Interviewer: We begin with an antibody Fv against a DUF3024 domain-containing protein.

The starting design is: VH: EVQLQESGPSLVKPSQTLSLTCSVTGDSIDDHAWSWIRKFPGNKLEYMGYILAGYLADYHPSLKSRISITRDTSKNQYYLQLNSVTTEDTATYYCARAPFDYWGQGTSVTVSS VL: DIVLTQSPATLSVTPGDSVSLSCRASQSISSYLHWYQQKSHESPRLLIKYGTELLSGIPSRFSGSGSGTDFTLSINSVETEDFGMYFCQQQSPQLVTFGGGTKLEIK

The target is: MAPWVYDPQSGGVKIPPRIFDEICKKAEIFASSRAWYPKTQLKLRFKSQFCYVDTFEEGDLRLMPLCRLRHFNQERWSFAVFTYGNERYEPCWFPDGKSEGTLEAALEVCEQFIV

The two are predicted to dock like this:
Amino acid sequence: MAPWVYDPQSGGVKIPPRIFDEICKKAEIFASSRAWYPKTQLKLRFKSQFCYVDTFEEGDLRLMPLCRLRHFNQERWSFAVFTYGNERYEPCWFPDGKSEGTLEAALEVCEQFIV
Amino acid sequence: EVQLQESGPSLVKPSQTLSLTCSVTGDSIDDHAWSWIRKFPGNKLEYMGYILAGYLADYHPSLKSRISITRDTSKNQYYLQLNSVTTEDTATYYCARAPFDYWGQGTSVTVSS
Amino acid sequence: DIVLTQSPATLSVTPGDSVSLSCRASQSISSYLHWYQQKSHESPRLLIKYGTELLSGIPSRFSGSGSGTDFTLSINSVETEDFGMYFCQQQSPQLVTFGGGTKLEIK
């Protein structure tokens, strides 16, 4: 498998397990600054090049899909938002209109869809 | 400087397919979401859909059954195809780059017998 | 579906007046709302992004405020070049939507 694929809505690079904690820490730091925190919190799951971000509320074990992040490197991600109307992850662009950006920039777009 | 320009027919008969081209200079169409937007008589804007690098993401729900947005990166162009047009598709059609900081000049399309 | 409702539909003013244009979202969109101006025979021009961020090159008499569901575009001391249509716009991964527009016209 190539370590990098130019197409930001396909391919990607497997997330090395050694950086999972760093990615989770970035997501928690982002969440801790937001108005919906701590009532709503993020839970991350990793699978190959993907980081799935779910939400949950305090005292509730049910996870609600929020988005799927696609890894190219620690500073370059693409993402798709989970839409409950279609029950699928749909590609989305970053605030600057580009297909790639930082993990925090992707989460900033996705937070508008927290249920 | 980024520039977008629409081209295509100004008159299309009902039931035919409307095909438009957006030619982009000053930027690669690989970097952003590239959109089609139309303005109806009466000054109402409708977002039609977009193509995002490597994947087509979404269309307006009312158009999904008859719209296609495609690209040719070697020509730095992207395209609108709208099938089975009616007089209600008469509008000025714009291409635009997300986050919609650059727009084409618009091309007026009339659907009439 | 997120519906953006703009009011008033038409504003008739004299140059020098200050005005406020309203955009209301059918559900919270946080600060993810943008404002456009469209003059006759021109393409839309982005004025303000994310509710309050004035784009470079836009006169400082334009400002945006609001978050959640209620957003306002303000023009302090309208100039003759400001007449035209104003649209708000939001984006979602399923659908970008525009408001119905407010026409700013000379009295």

How does the antibody sit?

Designer: The structures and every effect on binding come from a computer model, not from measurement. Numbering is sequential along each chain; I label antibody residues heavy or light, and all others are the target's.

Both chains gather around Trp93. The heavy chain also touches Pro8 and the loop from Asp96 to Ser99, while the light chain reaches Thr83, Pro95 and the helix carrying Gln112 and Phe113. This design is our first reference, meaning the best so far.

Interviewer: What comes of tyrosine in place of heavy His32, with phenylalanine in place of heavy Leu52?

Designer: The pair is predicted to improve binding and becomes the reference. Heavy Tyr32 lies against Gly97 and Lys98, as histidine does. Where leucine meets only Ser99, heavy Phe52 adds Gln9, Pro91, Cys92 and Trp93. That broader packing may outweigh the loss of backbone hydrogen bonds at Gly97 and Pro91 and of heavy Phe100's contact with Trp93, though neither edit can be credited separately.

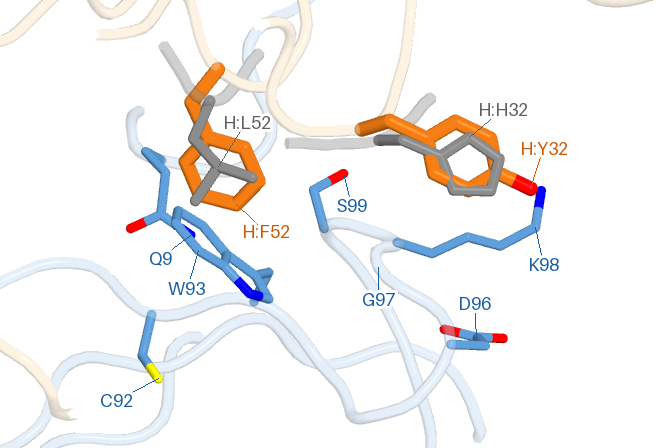
Phenylalanine in place of heavy Leu52 and tyrosine in place of heavy His32, with old side chains gray, new ones orange, and target residues including Trp93 and Lys98 blue. In every panel, a dashed line is a polar contact in that particular model; the description keeps to bonds found in a majority of the models.

Interviewer: And leucine in place of heavy Ala33, with arginine in place of heavy Asp58?

Designer: That is a far poorer predicted binder. In the reference, the alanine touches Trp93 and the aspartate has no stable partner. The variant cannot be placed reliably, so contacts cannot tell us which edit is responsible.

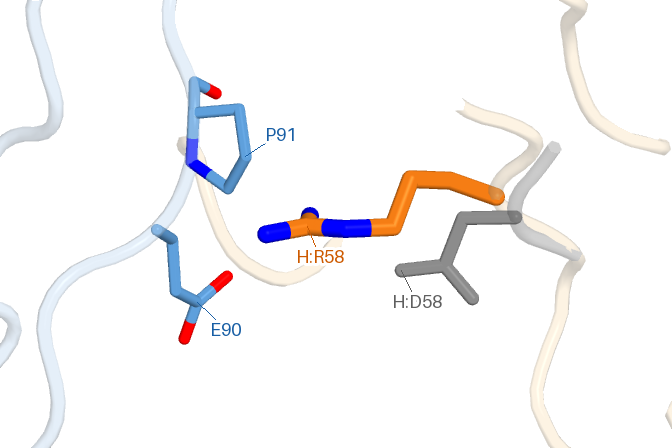
Arginine in place of heavy Asp58, overlaid on the earlier pose near Glu90 and Pro91.

Interviewer: What about leucine in place of heavy Ala33 alone?

Designer: It is predicted to impair binding severely, again leaving no trustworthy pose. Perhaps the space alanine occupies beside Trp93 cannot take a larger side chain in these surroundings.

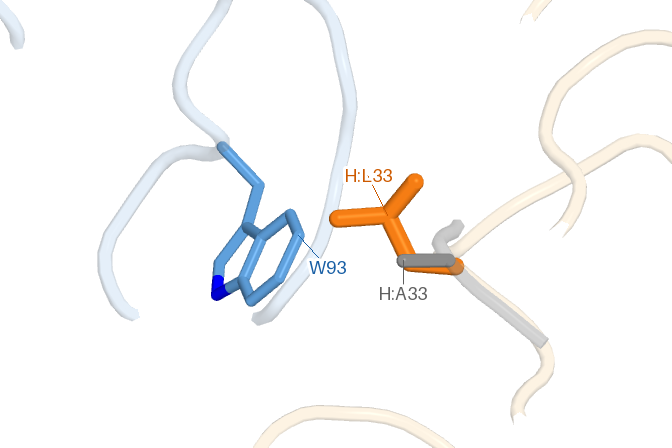
Leucine in place of heavy Ala33, overlaid on the earlier pose beside Trp93.

Interviewer: And arginine in place of heavy Asp58 alone?

Designer: This edit is predicted to be beneficial, and it is kept. The aspartate, uncomfortably near the negative Glu90 in the starting design, has no lasting contact in the reference. Arginine is long and positive and forms a salt bridge with Glu90, which probably explains the gain.

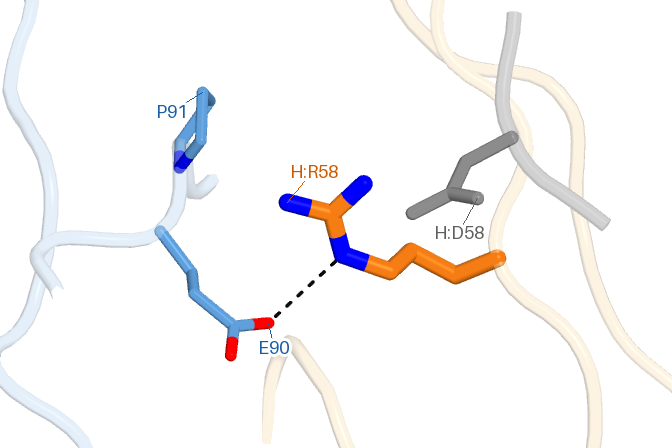
Arginine in place of heavy Asp58, with Glu90 and Pro91.

Interviewer: The next step puts leucine in place of heavy Ala33 and phenylalanine in place of light Val96. What happens?

Designer: Together they are predicted to boost binding, and both enter the reference. Light Val96 no longer has a steady contact, whereas phenylalanine reaches Trp93. Heavy Leu33 touches Trp93 too, although heavy Ala98 lets go of it and heavy Phe52 leaves Pro91. Leucine's effect evidently depends on context: the new ring may reshape the pocket, but heavy Arg58 is also present, and no step tests the phenylalanine alone.

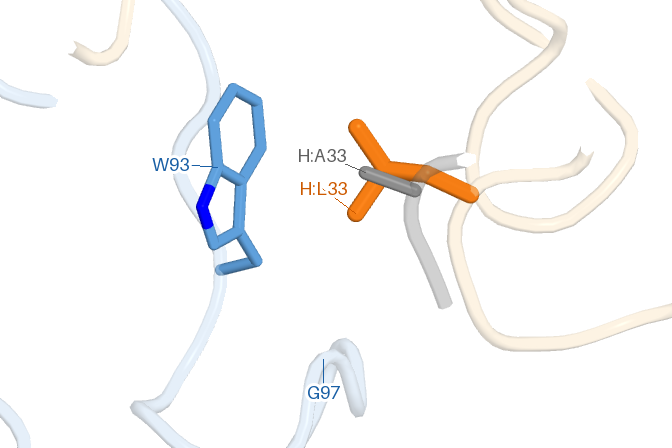
Leucine in place of heavy Ala33, with Trp93 and Gly97.

Interviewer: How about serine in place of heavy Ala53, plus aspartate in place of heavy Leu56?

Designer: By the model, that design is much less likely to bind. Serine grazes Ser99 just as alanine does. The leucine rests on Pro8 and Pro91, while aspartate only brushes Tyr6. A charge probably suits those nonpolar rings poorly, though serine may share the blame. A new hydrogen bond from heavy Tyr55 to Gln9 does not compensate.

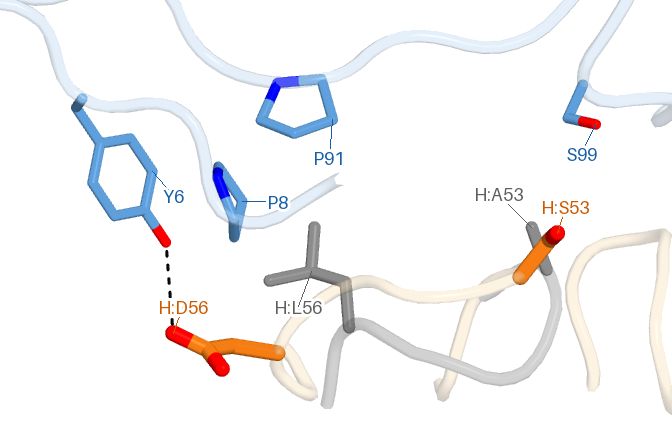
Aspartate in place of heavy Leu56 and serine in place of heavy Ala53, with Tyr6, Pro8, Pro91 and Ser99.

Interviewer: Suppose serine in place of heavy Ala53 comes with phenylalanine in place of light Gln94?

Designer: The combination is predicted to diminish binding, so the reference stands. Serine now meets Pro8, and phenylalanine extends glutamine's contact with Thr83 to Val81, Glu90 and Phe113. Hydrogen bonds appear to the backbones of Pro91 and Pro95, while heavy Asp31 loses its packing against Ser99. These mostly richer contacts do not explain the decline.

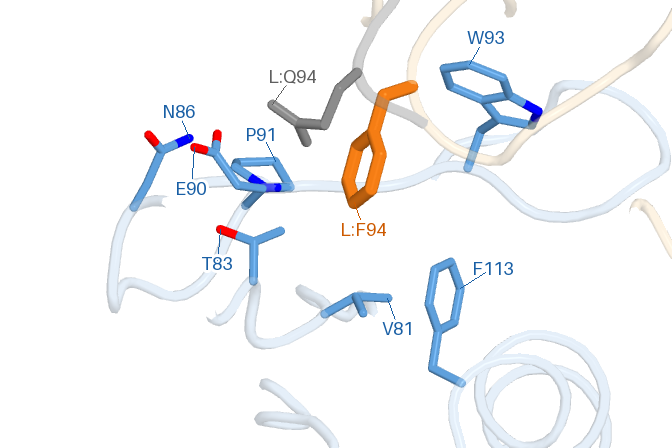
Phenylalanine in place of light Gln94, with Val81, Thr83, Glu90 and Phe113.

Interviewer: What of glutamate in place of heavy Asp31, and aspartate in place of light Ser30?

Designer: They are predicted to be strongly deleterious. Heavy Asp31 nestles against Lys98 and Ser99, hydrogen bonding to the latter's side chain and backbone; glutamate has only a backbone-to-backbone bond there. Light Ser30's hydrogen bond to Gln112 fades to a slight touch. Both losses may matter, despite a new backbone bond between heavy Leu33 and Gly97.

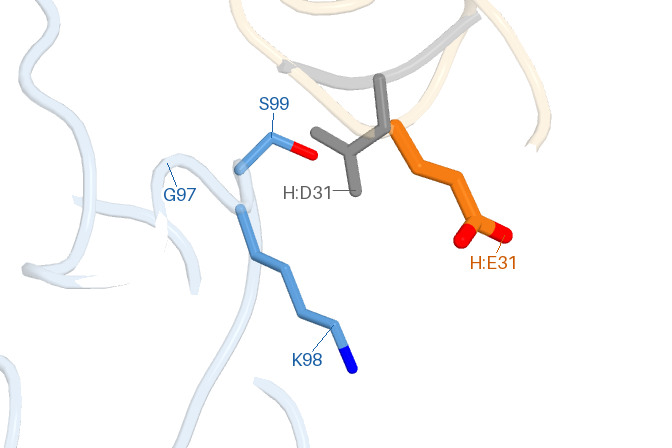
Glutamate in place of heavy Asp31, with Gly97, Lys98 and Ser99.

Interviewer: And just serine in place of heavy Asp31?

Designer: Binding is predicted to diminish sharply, and the model finds no dependable pose. Alongside the glutamate variant, this suggests that the contacts at Lys98 and Ser99 need aspartate's particular reach and hydrogen bonding.

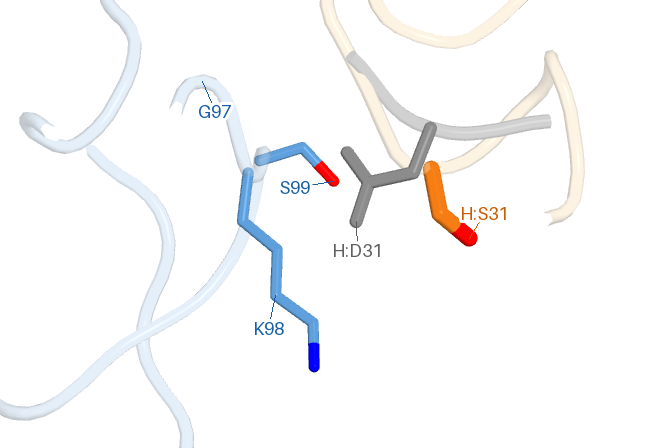
Serine in place of heavy Asp31, beside Gly97, Lys98 and Ser99.

Interviewer: Next, tryptophan in place of heavy Tyr32, with threonine in place of light Tyr32?

Designer: The result is a much poorer predicted binder, with an uncertain placement. In the reference, the heavy tyrosine lies along Asp96, Gly97 and Lys98, and the light one both packs against Gln112 and hydrogen bonds to it. Tryptophan could be too bulky, threonine too short, or both.

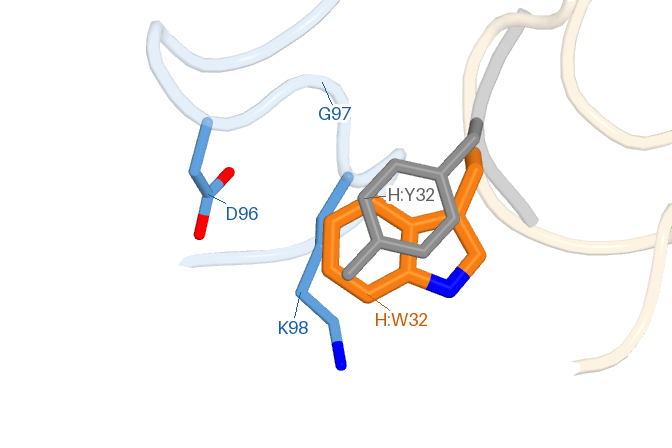
Tryptophan in place of heavy Tyr32, with Asp96, Gly97 and Lys98.

Interviewer: How do valine in place of heavy Ala98 and phenylalanine in place of light Tyr50 fare?

Designer: They are predicted to impair binding. Valine loses alanine's faint contacts with Asp96 and Gly97. Phenylalanine still rests on Pro95 but lacks the hydroxyl that bonds to its backbone. That is a plausible cost, even though light Gln91 gains a bond to the same backbone, but valine's share is unknown.

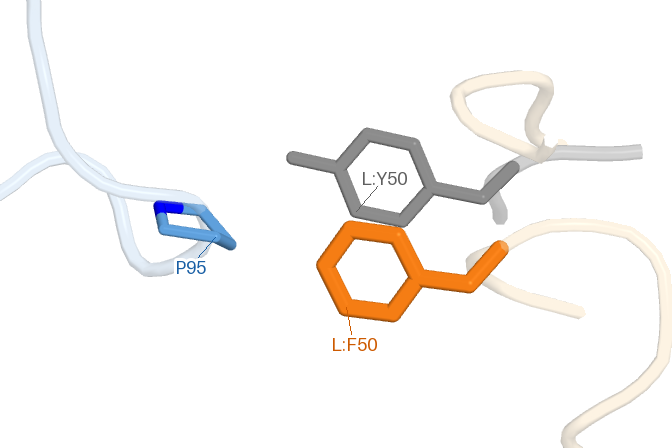
Phenylalanine in place of light Tyr50, beside Pro95.

Interviewer: And phenylalanine in place of heavy Tyr50, with methionine in place of heavy Tyr55?

Designer: This step is predicted to be highly deleterious. Either ring at heavy position 50 contacts Trp93, but methionine gives up heavy Tyr55's packing against Pro8 and Gln9. That is the visible loss, although the edits are not tested apart.

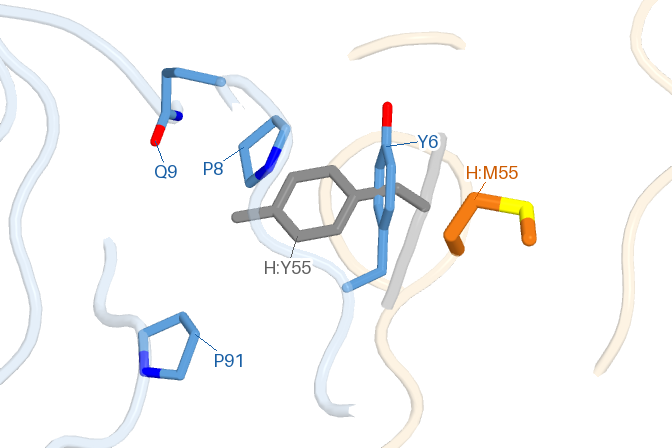
Methionine in place of heavy Tyr55, with Pro8 and Gln9.

Interviewer: What follows from leucine in place of heavy Phe52, and valine in place of heavy Pro99?

Designer: The variant is far less likely to bind, by the model, and has no convincing pose. In the reference, heavy Phe52 covers Cys92, Trp93 and Ser99, while heavy Pro99 skims Pro95 through Gly97. Losing the aromatic surface or proline's stiffening of the loop could be responsible.

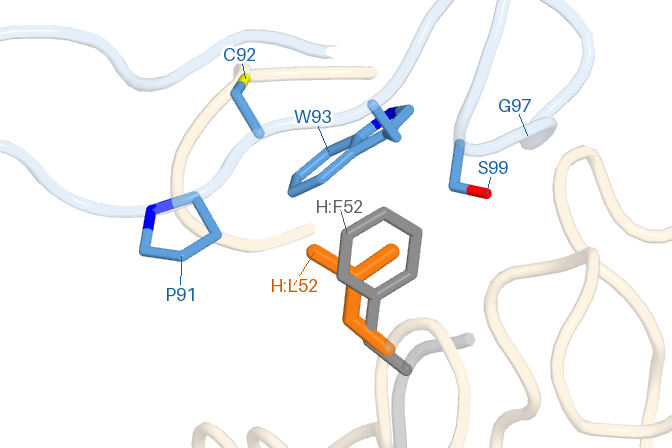
Leucine in place of heavy Phe52, with Cys92, Trp93 and Ser99.

Interviewer: Consider aspartate in place of light Tyr32, with threonine in place of light Ser92.

Designer: Those edits are predicted to impair binding greatly, and their contacts cannot be read with confidence. Aspartate removes the ring lying against Gln112. Light Ser92 only grazes Trp93, but a branched replacement might crowd its neighbours.

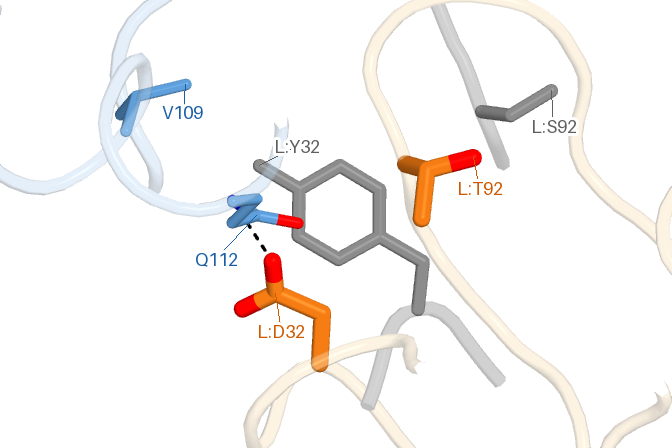
Aspartate in place of light Tyr32 and threonine in place of light Ser92, with Val109 and Gln112.

Interviewer: What does serine in place of heavy Ala53 do by itself?

Designer: It makes a far poorer predicted binder, without a reliable pose. Alanine's marginal contact with Ser99 does not explain so large an effect. It does caution against blaming only the partner edits in the earlier steps containing this serine.

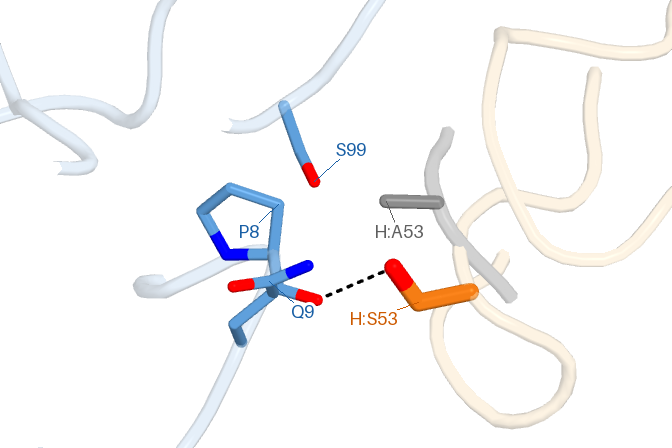
Serine in place of heavy Ala53, with Pro8, Gln9 and Ser99.

Interviewer: And isoleucine in place of heavy Phe52, with leucine in place of heavy Tyr55?

Designer: They are predicted to diminish binding steeply, leaving the pose unresolved. The reference's rings cover Cys92, Trp93 and Ser99, and Pro8 and Gln9, respectively. Branched aliphatic side chains may be unable to reproduce those flat surfaces.

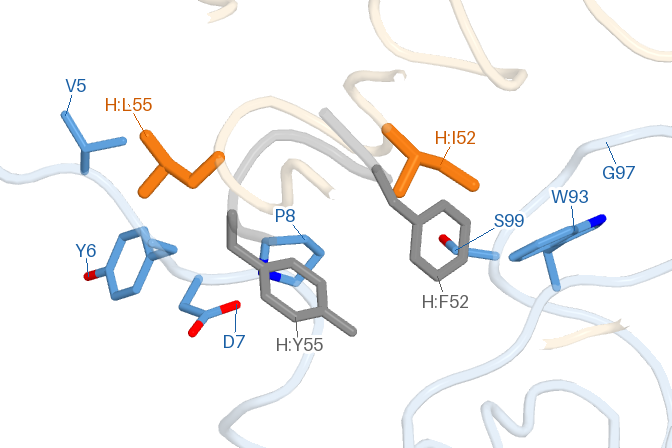
Isoleucine in place of heavy Phe52 and leucine in place of heavy Tyr55, with Pro8, Trp93 and Ser99.

Interviewer: Which design comes out best overall?

Designer: The reference from the fifth step, a far better predicted binder than the start, with a confidently modelled interface. It carries heavy Tyr32, heavy Leu33, heavy Phe52, heavy Arg58 and light Phe96.

Its sequence is: VH: EVQLQESGPSLVKPSQTLSLTCSVTGDSIDDYLWSWIRKFPGNKLEYMGYIFAGYLARYHPSLKSRISITRDTSKNQYYLQLNSVTTEDTATYYCARAPFDYWGQGTSVTVSS VL: DIVLTQSPATLSVTPGDSVSLSCRASQSISSYLHWYQQKSHESPRLLIKYGTELLSGIPSRFSGSGSGTDFTLSINSVETEDFGMYFCQQQSPQLFTFGGGTKLEIK

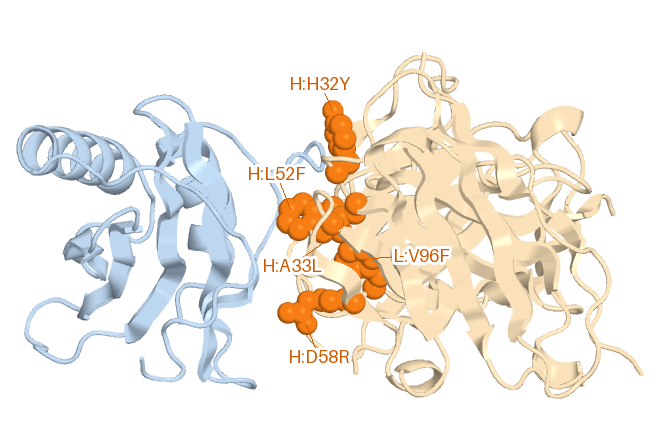
The whole final complex, with the target pale blue, the antibody pale orange, and side chains that differ from the start as orange spheres.

Interviewer: So what does this target want from a binder?

Designer: The predictions favor a nonpolar, largely aromatic enclosure for Trp93, built from heavy Leu33, heavy Tyr50, heavy Phe52 and light Phe96, with heavy Tyr55 and heavy Leu56 covering Pro8. Around it, they favor a positive heavy Arg58 facing Glu90, heavy Tyr32 along the Gly97 loop, and well-placed hydrogen bonds: heavy Asp31 to Ser99, light Tyr50 to Pro95's backbone, and light Ser30 and light Tyr32 to Gln112.

They disfavor serine at heavy positions 31 and 53, and heavy Leu33 without light Phe96. Replacing the contacting aromatic rings with non-aromatic side chains, or putting aspartate at heavy position 56, also looks costly, though that evidence comes only from paired edits.